# Varying a minibinder against 6-carboxy-5,6,7,8-tetrahydropterin synthase

The target is 6-carboxy-5,6,7,8-tetrahydropterin synthase from Elusimicrobiota.

Target sequence: MLLKLKRKFSSAHRLPDYDGECNNLHGHTWVVEFIIEGETKESGMVEDFKTLKPLLDSVLPDHKYLNDFVQNPTAENMVKYIYDNAAKLLTQRGLKLKQVELWENENASAIFQAY

Starting binder sequence: NLLLALGELTPEEAERRALDYLARAGGDDVEEAARRFQQAIAVYLIAPFGDEDERSFPPAQQRVINRVFRVLERARRRARAAQ

In silico complex, binder last:
């Protein structure tokens, strides 16, 4: 069974190895989608969404300077960072993180998938 | 405070104040002090209730922020190299 959860966070970053405006400090509101695989339990749920939401939020760098977490915080590097941290927490609960999708804006996203 | 004044300073004035801020940390926590200031600037840029996809400082203020960030990043690198 697959669950999909959509979360938002806002952060600021700069791309220090890039020429032009991307090297300036600027902020984004990011949309992140998690696809989680697990078995449906006797409750009829894979996992309670009220449990999953704060768990997933705990790995999101909300109201942070992203460069403290990732040296070159591109959407590609950020989605991998989020995937790696969320996968650790979900594995401890017997769940598999299949995919994370990180939207930089309404038109563009980066996707990291499990092997 | 220094964060609120950044919009009215020249890049040179902001650099001096950033160096003074780091000097008050006393050398023991210079990297953490620099990190906290960068974090505070980032939070200041991000409106708590804003729904905009992107935010940036106006061009004149951006020049000031760039100067401050260079000072803070240099101090962080020097502190890490001394460990």
């Amino acid at each position: 069974m697959l669950l999909k959860l959509k979360r938002k966070f806002s952060s600021a970053h700069r791309l220090p190895d890039y020429d032009g405006e991307c090297n300036n400090l600027h902020g984004h509101t990011w949309v992140v989608e998690f696809i989680i695989e697990g078995e449906t339990k006797e409750s009829g749920m894979v996992e309670d969404f009220k449990t999953l939401k704060p768990l997933l939020d705990s790995v999101l760098p909300d109201h942070k300077y992203l460069n403290d977490f990732v040296q070159n915080p591109t959407a590609e590097n950020m989605v991998k960072y989020i995937y790696d941290n969320a996968a650790k927490l979900l594995t401890q609960r017997g769940l598999k993180l299949k995919q994370v999708e990180l939207w930089e804006n309404e038109n563009a996203s980066a996707i990291f998938q499990a092997y | 405070n220094l964060l609120l004044a950044l919009g009215e300073l020249t890049p040179e004035e902001a650099e001096r104040r950033a160096l003074d801020y780091l000097a008050r940390a006393g050398g023991d926590d210079v990297e953490e002090a620099a990190r906290r200031f960068q974090q505070a600037i980032a939070v200041y840029l991000i409106a708590p209730f804003g729904d905009e996809d992107e935010r940036s400082f106006p061009p004149a203020q951006q020049r000031v922020i760039n100067r401050v960030f260079r000072v803070l990043e240099r101090a962080r690198r020097r502190a890490r190299a001394a460990q």

All structures and outcomes here are computed predictions, untested by experiment.

## Trial 1: R35G and I46L

In the starting binder, our first working design, Arg35 rests against target Asp68, and Ile46 against target Ser10, Ser11, Ala12 and His63. With both mutated, the modelled interface holds about level, and neither mutation is kept. Gly35 makes no lasting contact, while Leu46 retains all but Ala12. This suggests that Arg35 contributes little and that a similar hydrophobic residue can serve at 46.

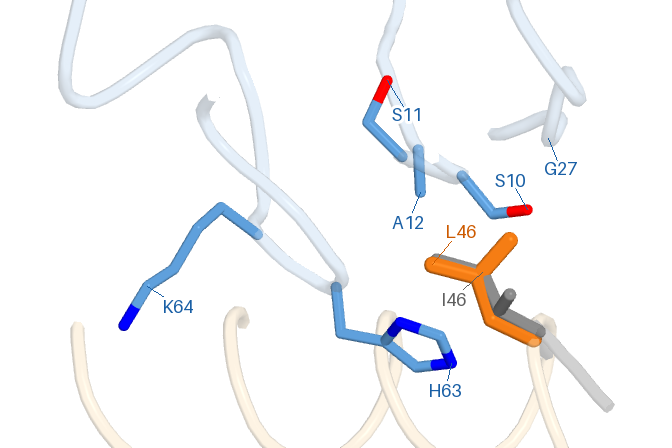
I46L beside target Ser10, Ser11, Ala12 and His63, with the old side chain gray, the new one orange and target residues blue. In every panel, a dashed line is a polar contact in that particular model; only those that persist from model to model count as bonds in the text.

## Trial 2: R35Y and N66Y

Tyrosines replace Arg35, which touches target Asp68, and Asn66, which hydrogen-bonds to target Asn24. The modelled interface deteriorates, and the binder cannot be placed reliably. A bulky ring probably cannot reproduce the short amide's bond, though either mutation could be responsible.

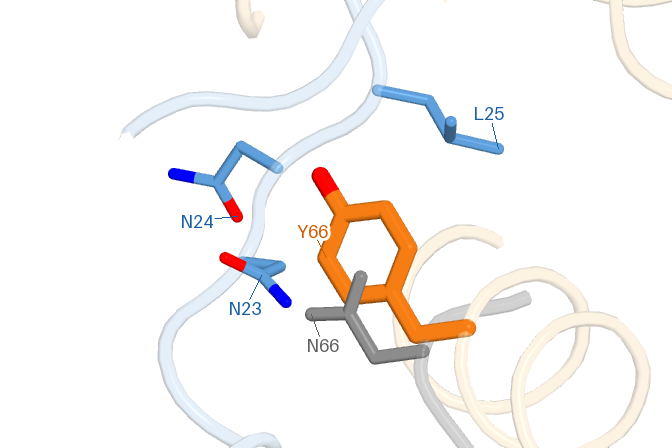
N66Y near target Asn23, Asn24 and Leu25.

## Trial 3: I46H and Q62I

Ile46 covers the target patch around Ser10 and His63, while Gln62 lies against target Asn24. Mutating both makes the modelled interface deteriorate, leaving no dependable pose. Histidine may be too polar for the patch, or isoleucine a poor neighbor for the Asn24 amide.

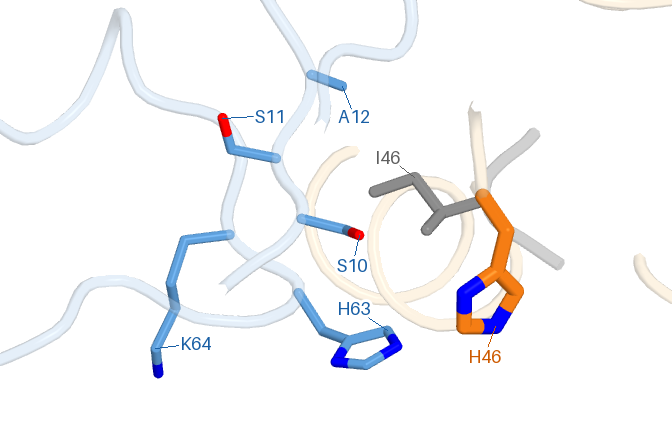
I46H near target Ser10, Ser11, Ala12 and His63.

## Trial 4: R35M and R55E

Arg35 contacts target Asp68, and Arg55, in the binder's loop, pairs backbone to backbone with target Gly27. The modelled interface deteriorates, and the pose becomes uncertain. Glutamate could in principle make the same backbone bond, so reversing the charge may be the problem, although Met35 cannot be excluded.

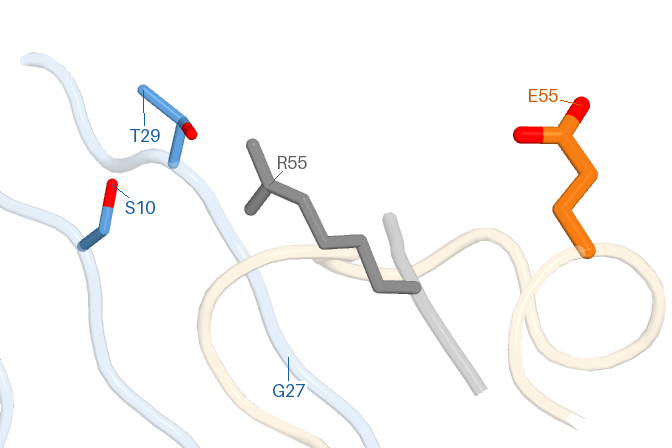
R55E overlaid on the working design's pose, with target Ser10, Gly27 and Thr29.

## Trial 5: A47E and I65V

Ala47, on binder helix 3, has no persistent target contact, whereas Ile65, on helix 4, meets target Leu25. Here the modelled interface improves, and this variant becomes the working design. Glu47 grazes target His63 and Val65 still meets Leu25, while binder Glu73 loses its salt bridge to target Arg14. The smaller valine may fit more easily, but the contacts do not clearly explain the gain.

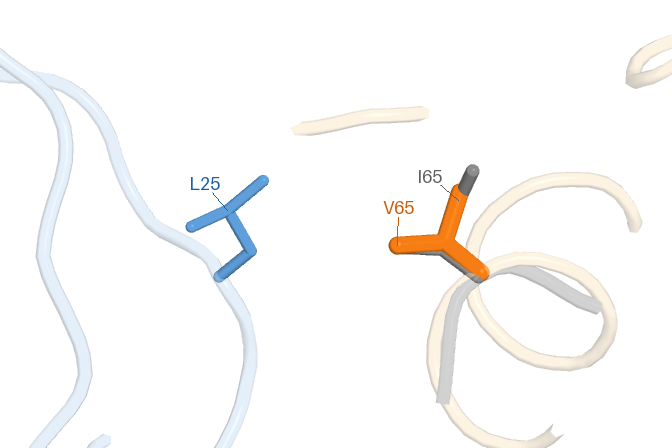
I65V beside target Leu25.

## Trial 6: L45F and D53S

Leu45 nestles against target Leu25 and His26, and the Asp53 backbone bonds to that of target Thr29. With these mutations the modelled interface deteriorates, and no trustworthy pose emerges. Phenylalanine may crowd the leucine's site, or serine may loosen the loop.

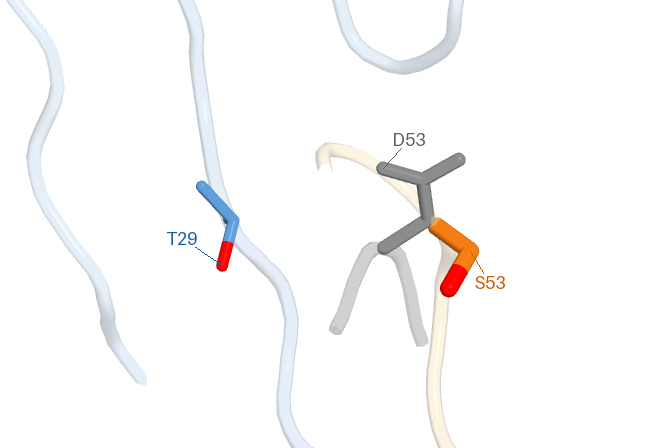
D53S beside target Thr29.

## Trial 7: E73V and R76M

On helix 4, Glu73 now only brushes target Arg14 and Tyr65, while Arg76 forms a salt bridge with target Asp68. The modelled interface deteriorates sharply, leaving the binder's position unresolved. Methionine cannot replace that charge pair, a plausible cause, and valine may also weaken the helix.

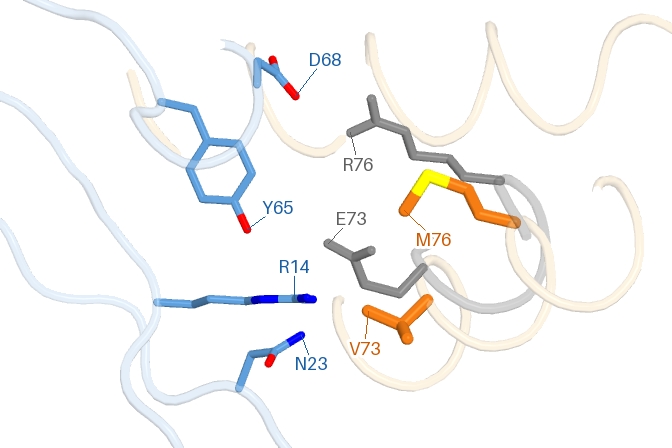
E73V and R76M near target Arg14, Tyr65 and Asp68.

## Trial 8: R35I and E73P

This trial replaces Arg35, next to target Asp68, and Glu73, lightly touching target Arg14 and Tyr65. A large deterioration of the modelled interface follows, with no reliable placement. Proline lacks the backbone hydrogen that helical bonding needs and probably distorts helix 4, though its effect is not isolated.

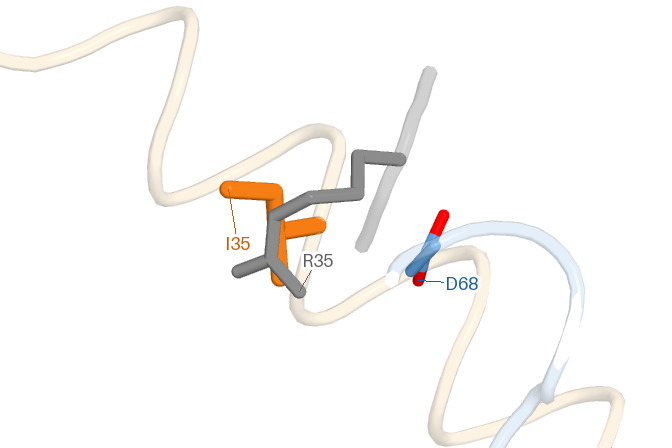
R35I beside target Asp68.

## Trial 9: R35D and I46E

Acidic residues replace Arg35, against target Asp68, and Ile46, on the target's Ser10 and His63 patch. The modelled interface deteriorates and the binder shifts. Asp35 just reaches target Lys64, while Glu46 touches Ser10 and hydrogen-bonds to His63. Contacts form elsewhere, but binder Gln39 loses its bonds to the backbone of target His63 and Tyr65. The new contacts apparently fail to repay those lost.

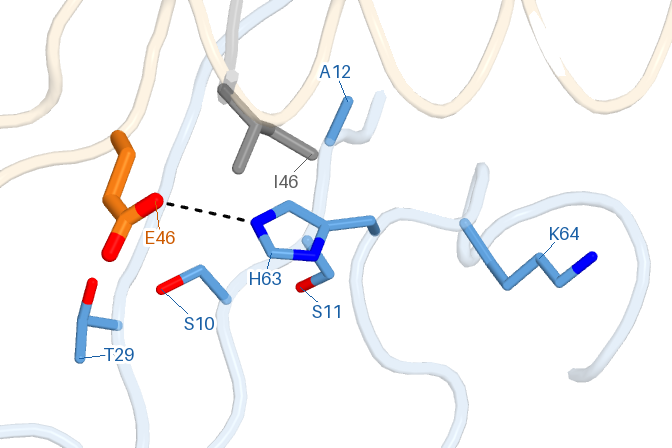
I46E near target Ser10, Ser11, Ala12 and His63.

## Trial 10: Q62L and V65F

Gln62 and Val65 lie against target Asn24 and Leu25, respectively. When both change, the modelled interface deteriorates severely, and the pose is in doubt. Since isoleucine and valine both fit at 65, phenylalanine may be too large, though losing the polar Gln62 could also matter.

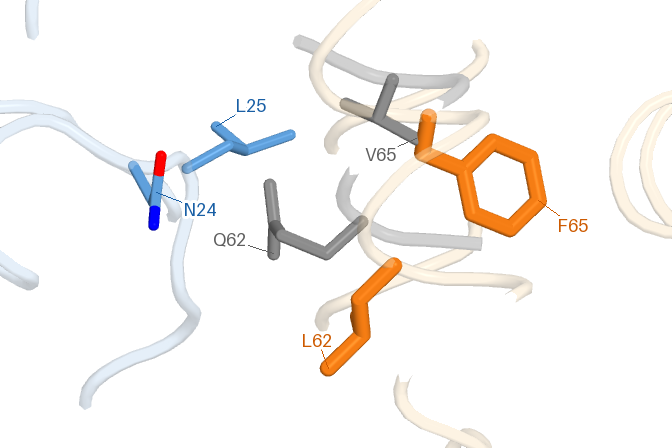
Q62L and V65F beside target Asn24 and Leu25.

## Trial 11: Q39R and R55K

Gln39 bonds to the backbone of target His63 and Tyr65 and touches Lys64, while Arg55 bonds to target Gly27 and Thr29. The modelled interface improves, so both mutations join the working design. Lys55 keeps those loop bonds and also settles against target Gly27 and His28. Binder Val43 and Glu47 engage target His63, and the binder's Asp51 backbone bonds to Thr29. These gains may outweigh an apparent cost at Arg39, which gives up the backbone bonds and brings positive charge near Lys64.

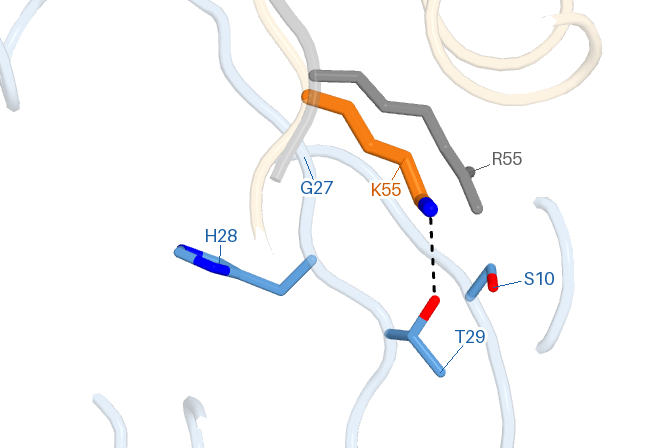
R55K beside target Gly27, His28 and Thr29.

## Trial 12: L45R and E54S

Leu45 sits against target Leu25 and His26, and Glu54 now hydrogen-bonds to target His28. The modelled interface deteriorates greatly, with no convincing pose. Burying arginine's charge beside Leu25 is probably costly, and serine may be too short to reach His28.

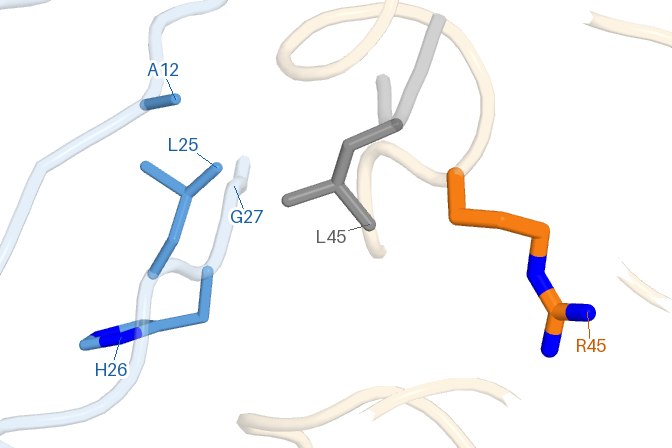
L45R near target Ala12, Leu25, His26 and Gly27.

## Trial 13: L45V and E54K

The same positions change, Leu45 beside target Leu25 and His26, and Glu54 bonded to target His28. The result is a deterioration of the modelled interface. Lys54 gains a salt bridge with target Glu21, but Val45 only skims target Ala12, His26 and Gly27. Valine seems too short to fill the site, although the charge reversal at 54 may contribute.

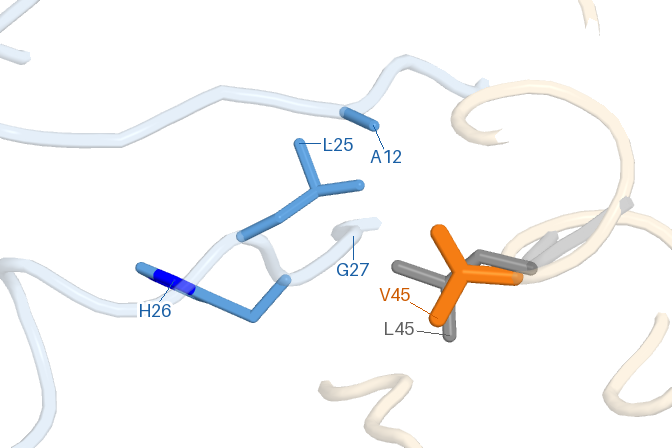
L45V near target Ala12, Leu25, His26 and Gly27.

## Trial 14: L45W and D53L

Leu45 contacts target Leu25 and His26, while Asp53 makes backbone bonds to target His28 and Thr29 and lies near Asn105 and the like-charged Glu106. The modelled interface deteriorates steeply, and the binder finds no clear position. Tryptophan probably overfills the site at 45, though Leu53 may share the blame.

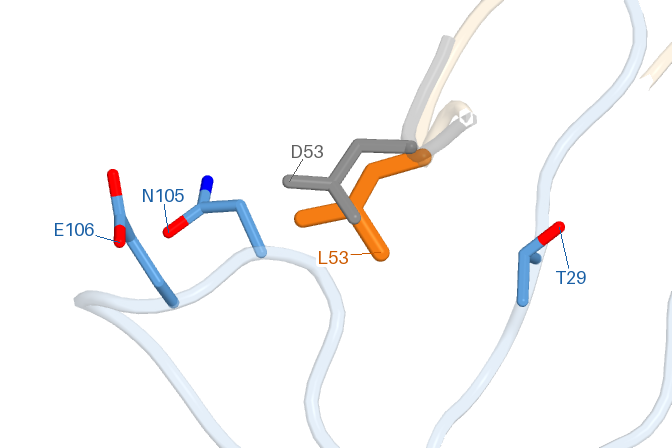
D53L near target Thr29, Asn105 and Glu106.

## Trial 15: D51N and E73A

Asp51 bonds through its backbone to target Thr29, and Glu73 has marginal contact with target Arg14 and Tyr65. With both charges removed, the modelled interface deteriorates. Asn51 scarcely reaches Thr29, and Ala73 has no stable partner. The lost loop bond may matter, as may weaker attraction to nearby positive residues on the target.

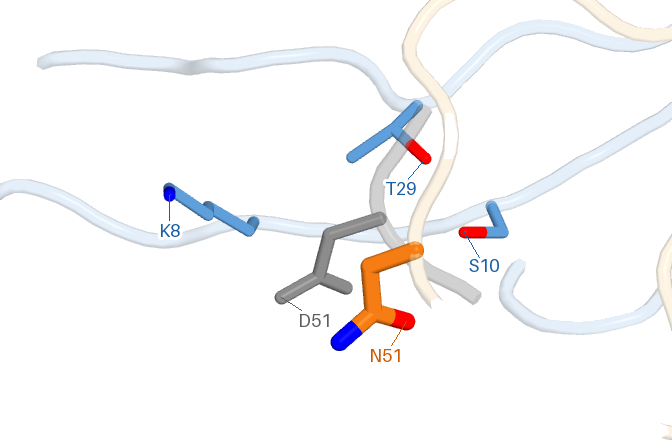
D51N near target Lys8, Ser10 and Thr29.

## Trial 16: R39N and D53P

Arg39 lies against target Lys64, and Asp53, bonded to target His28 and Thr29, sits near target Glu106. The modelled interface improves, and both mutations are carried forward. Asn39 bonds to the backbone of target Tyr65, while Pro53 keeps the backbone pairing with Thr29. Relief of like-charge repulsion at either site is a likely reason, and proline may also stiffen the loop.

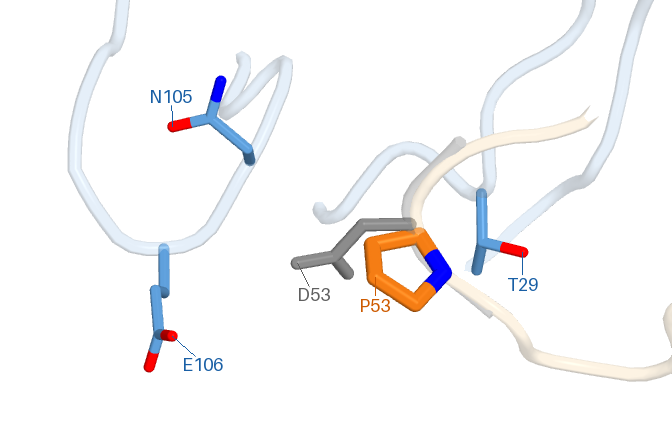
D53P near target Thr29, Asn105 and Glu106.

## Trial 17: I46S and E47H

Ile46 spans target Ser10, Ser11, Ala12 and His63, the last of which Glu47 touches only lightly. The modelled interface deteriorates drastically, and no reliable pose remains. Small, polar serine probably leaves the patch uncovered, though His47 may add to the loss.

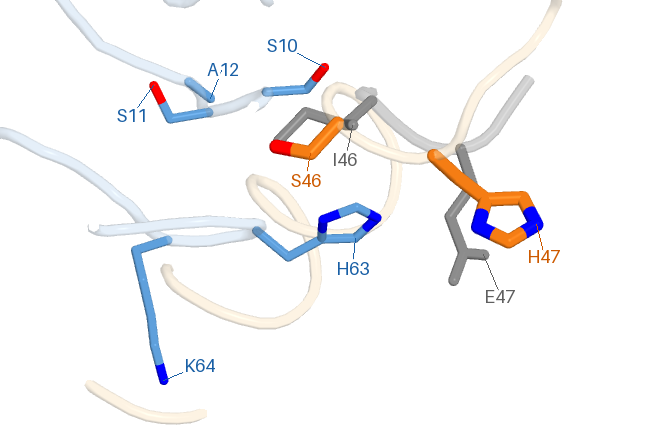
I46S and E47H near target Ser10, Ser11, Ala12 and His63.

## Trial 18: N39Q and E52K

Asn39 bonds to the backbone of target Tyr65, and the Glu52 backbone to target Thr29. The modelled interface improves, and the working design takes both mutations. Gln39 again bonds to the backbone of target His63 and Tyr65 and touches Lys64, though binder Val43 leaves His63. Lys52 keeps the Thr29 bond. Glutamine's longer reach may explain the gain, but so may the loop's reduced negative charge.

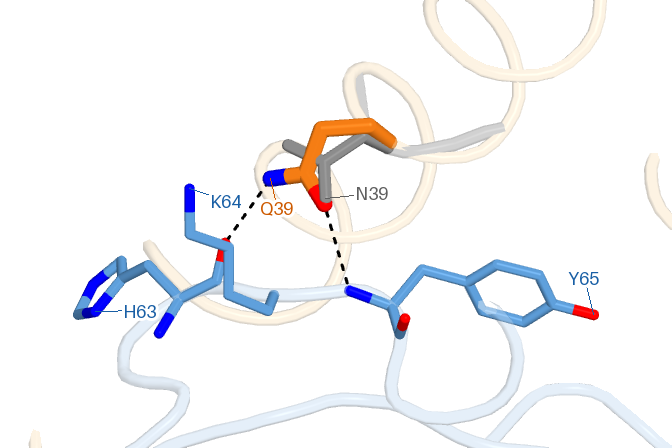
N39Q beside target His63, Lys64 and Tyr65.

## The resulting design

The design from trial 18 ranks best, with a confidently modelled interface that is greatly improved over the start. It carries A47E, E52K, D53P, R55K and I65V.

Final binder sequence: NLLLALGELTPEEAERRALDYLARAGGDDVEEAARRFQQAIAVYLIEPFGDKPEKSFPPAQQRVVNRVFRVLERARRRARAAQ

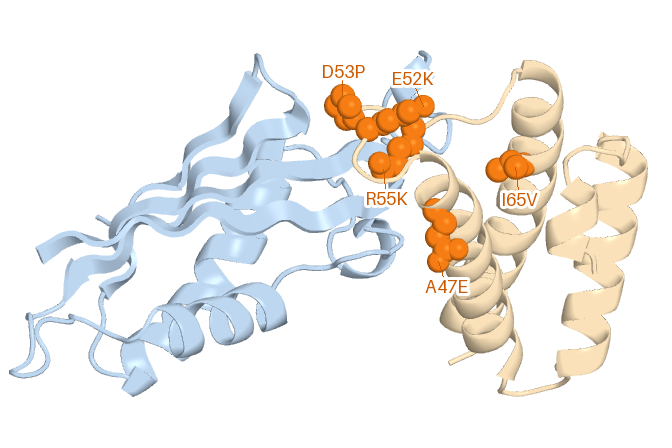
The final complex, with the target pale blue, the binder pale orange and side chains that differ from the start as orange spheres.

## What this target wants from a binder

Because mutations come in pairs, preferences at single positions are inferences. The predictions favor aliphatic side chains of moderate size: Leu45 and Val65 against target Leu25, and isoleucine, or perhaps leucine, at 46 against target Ser10 and His63. Binder Phe69, never varied, covers target Arg14, Leu25 and Tyr65.

Around these, they favor matched polar groups: Gln39 for the target backbone at His63 and Tyr65, Gln62 and Asn66 for target Asn24, and salt bridges from Asp51 to target Lys8 and from Arg76 to target Asp68. The binder loop from 51 to 55 follows target Gly27 to Thr29, largely through backbone bonds, and accommodates proline at 53 and lysine at 52 and 55.

The predictions disfavor variants with aromatic, charged or shorter side chains at 45, polar ones at 46, bulky rings at 65 or 66, proline within helix 4, or loss of the Arg76 salt bridge.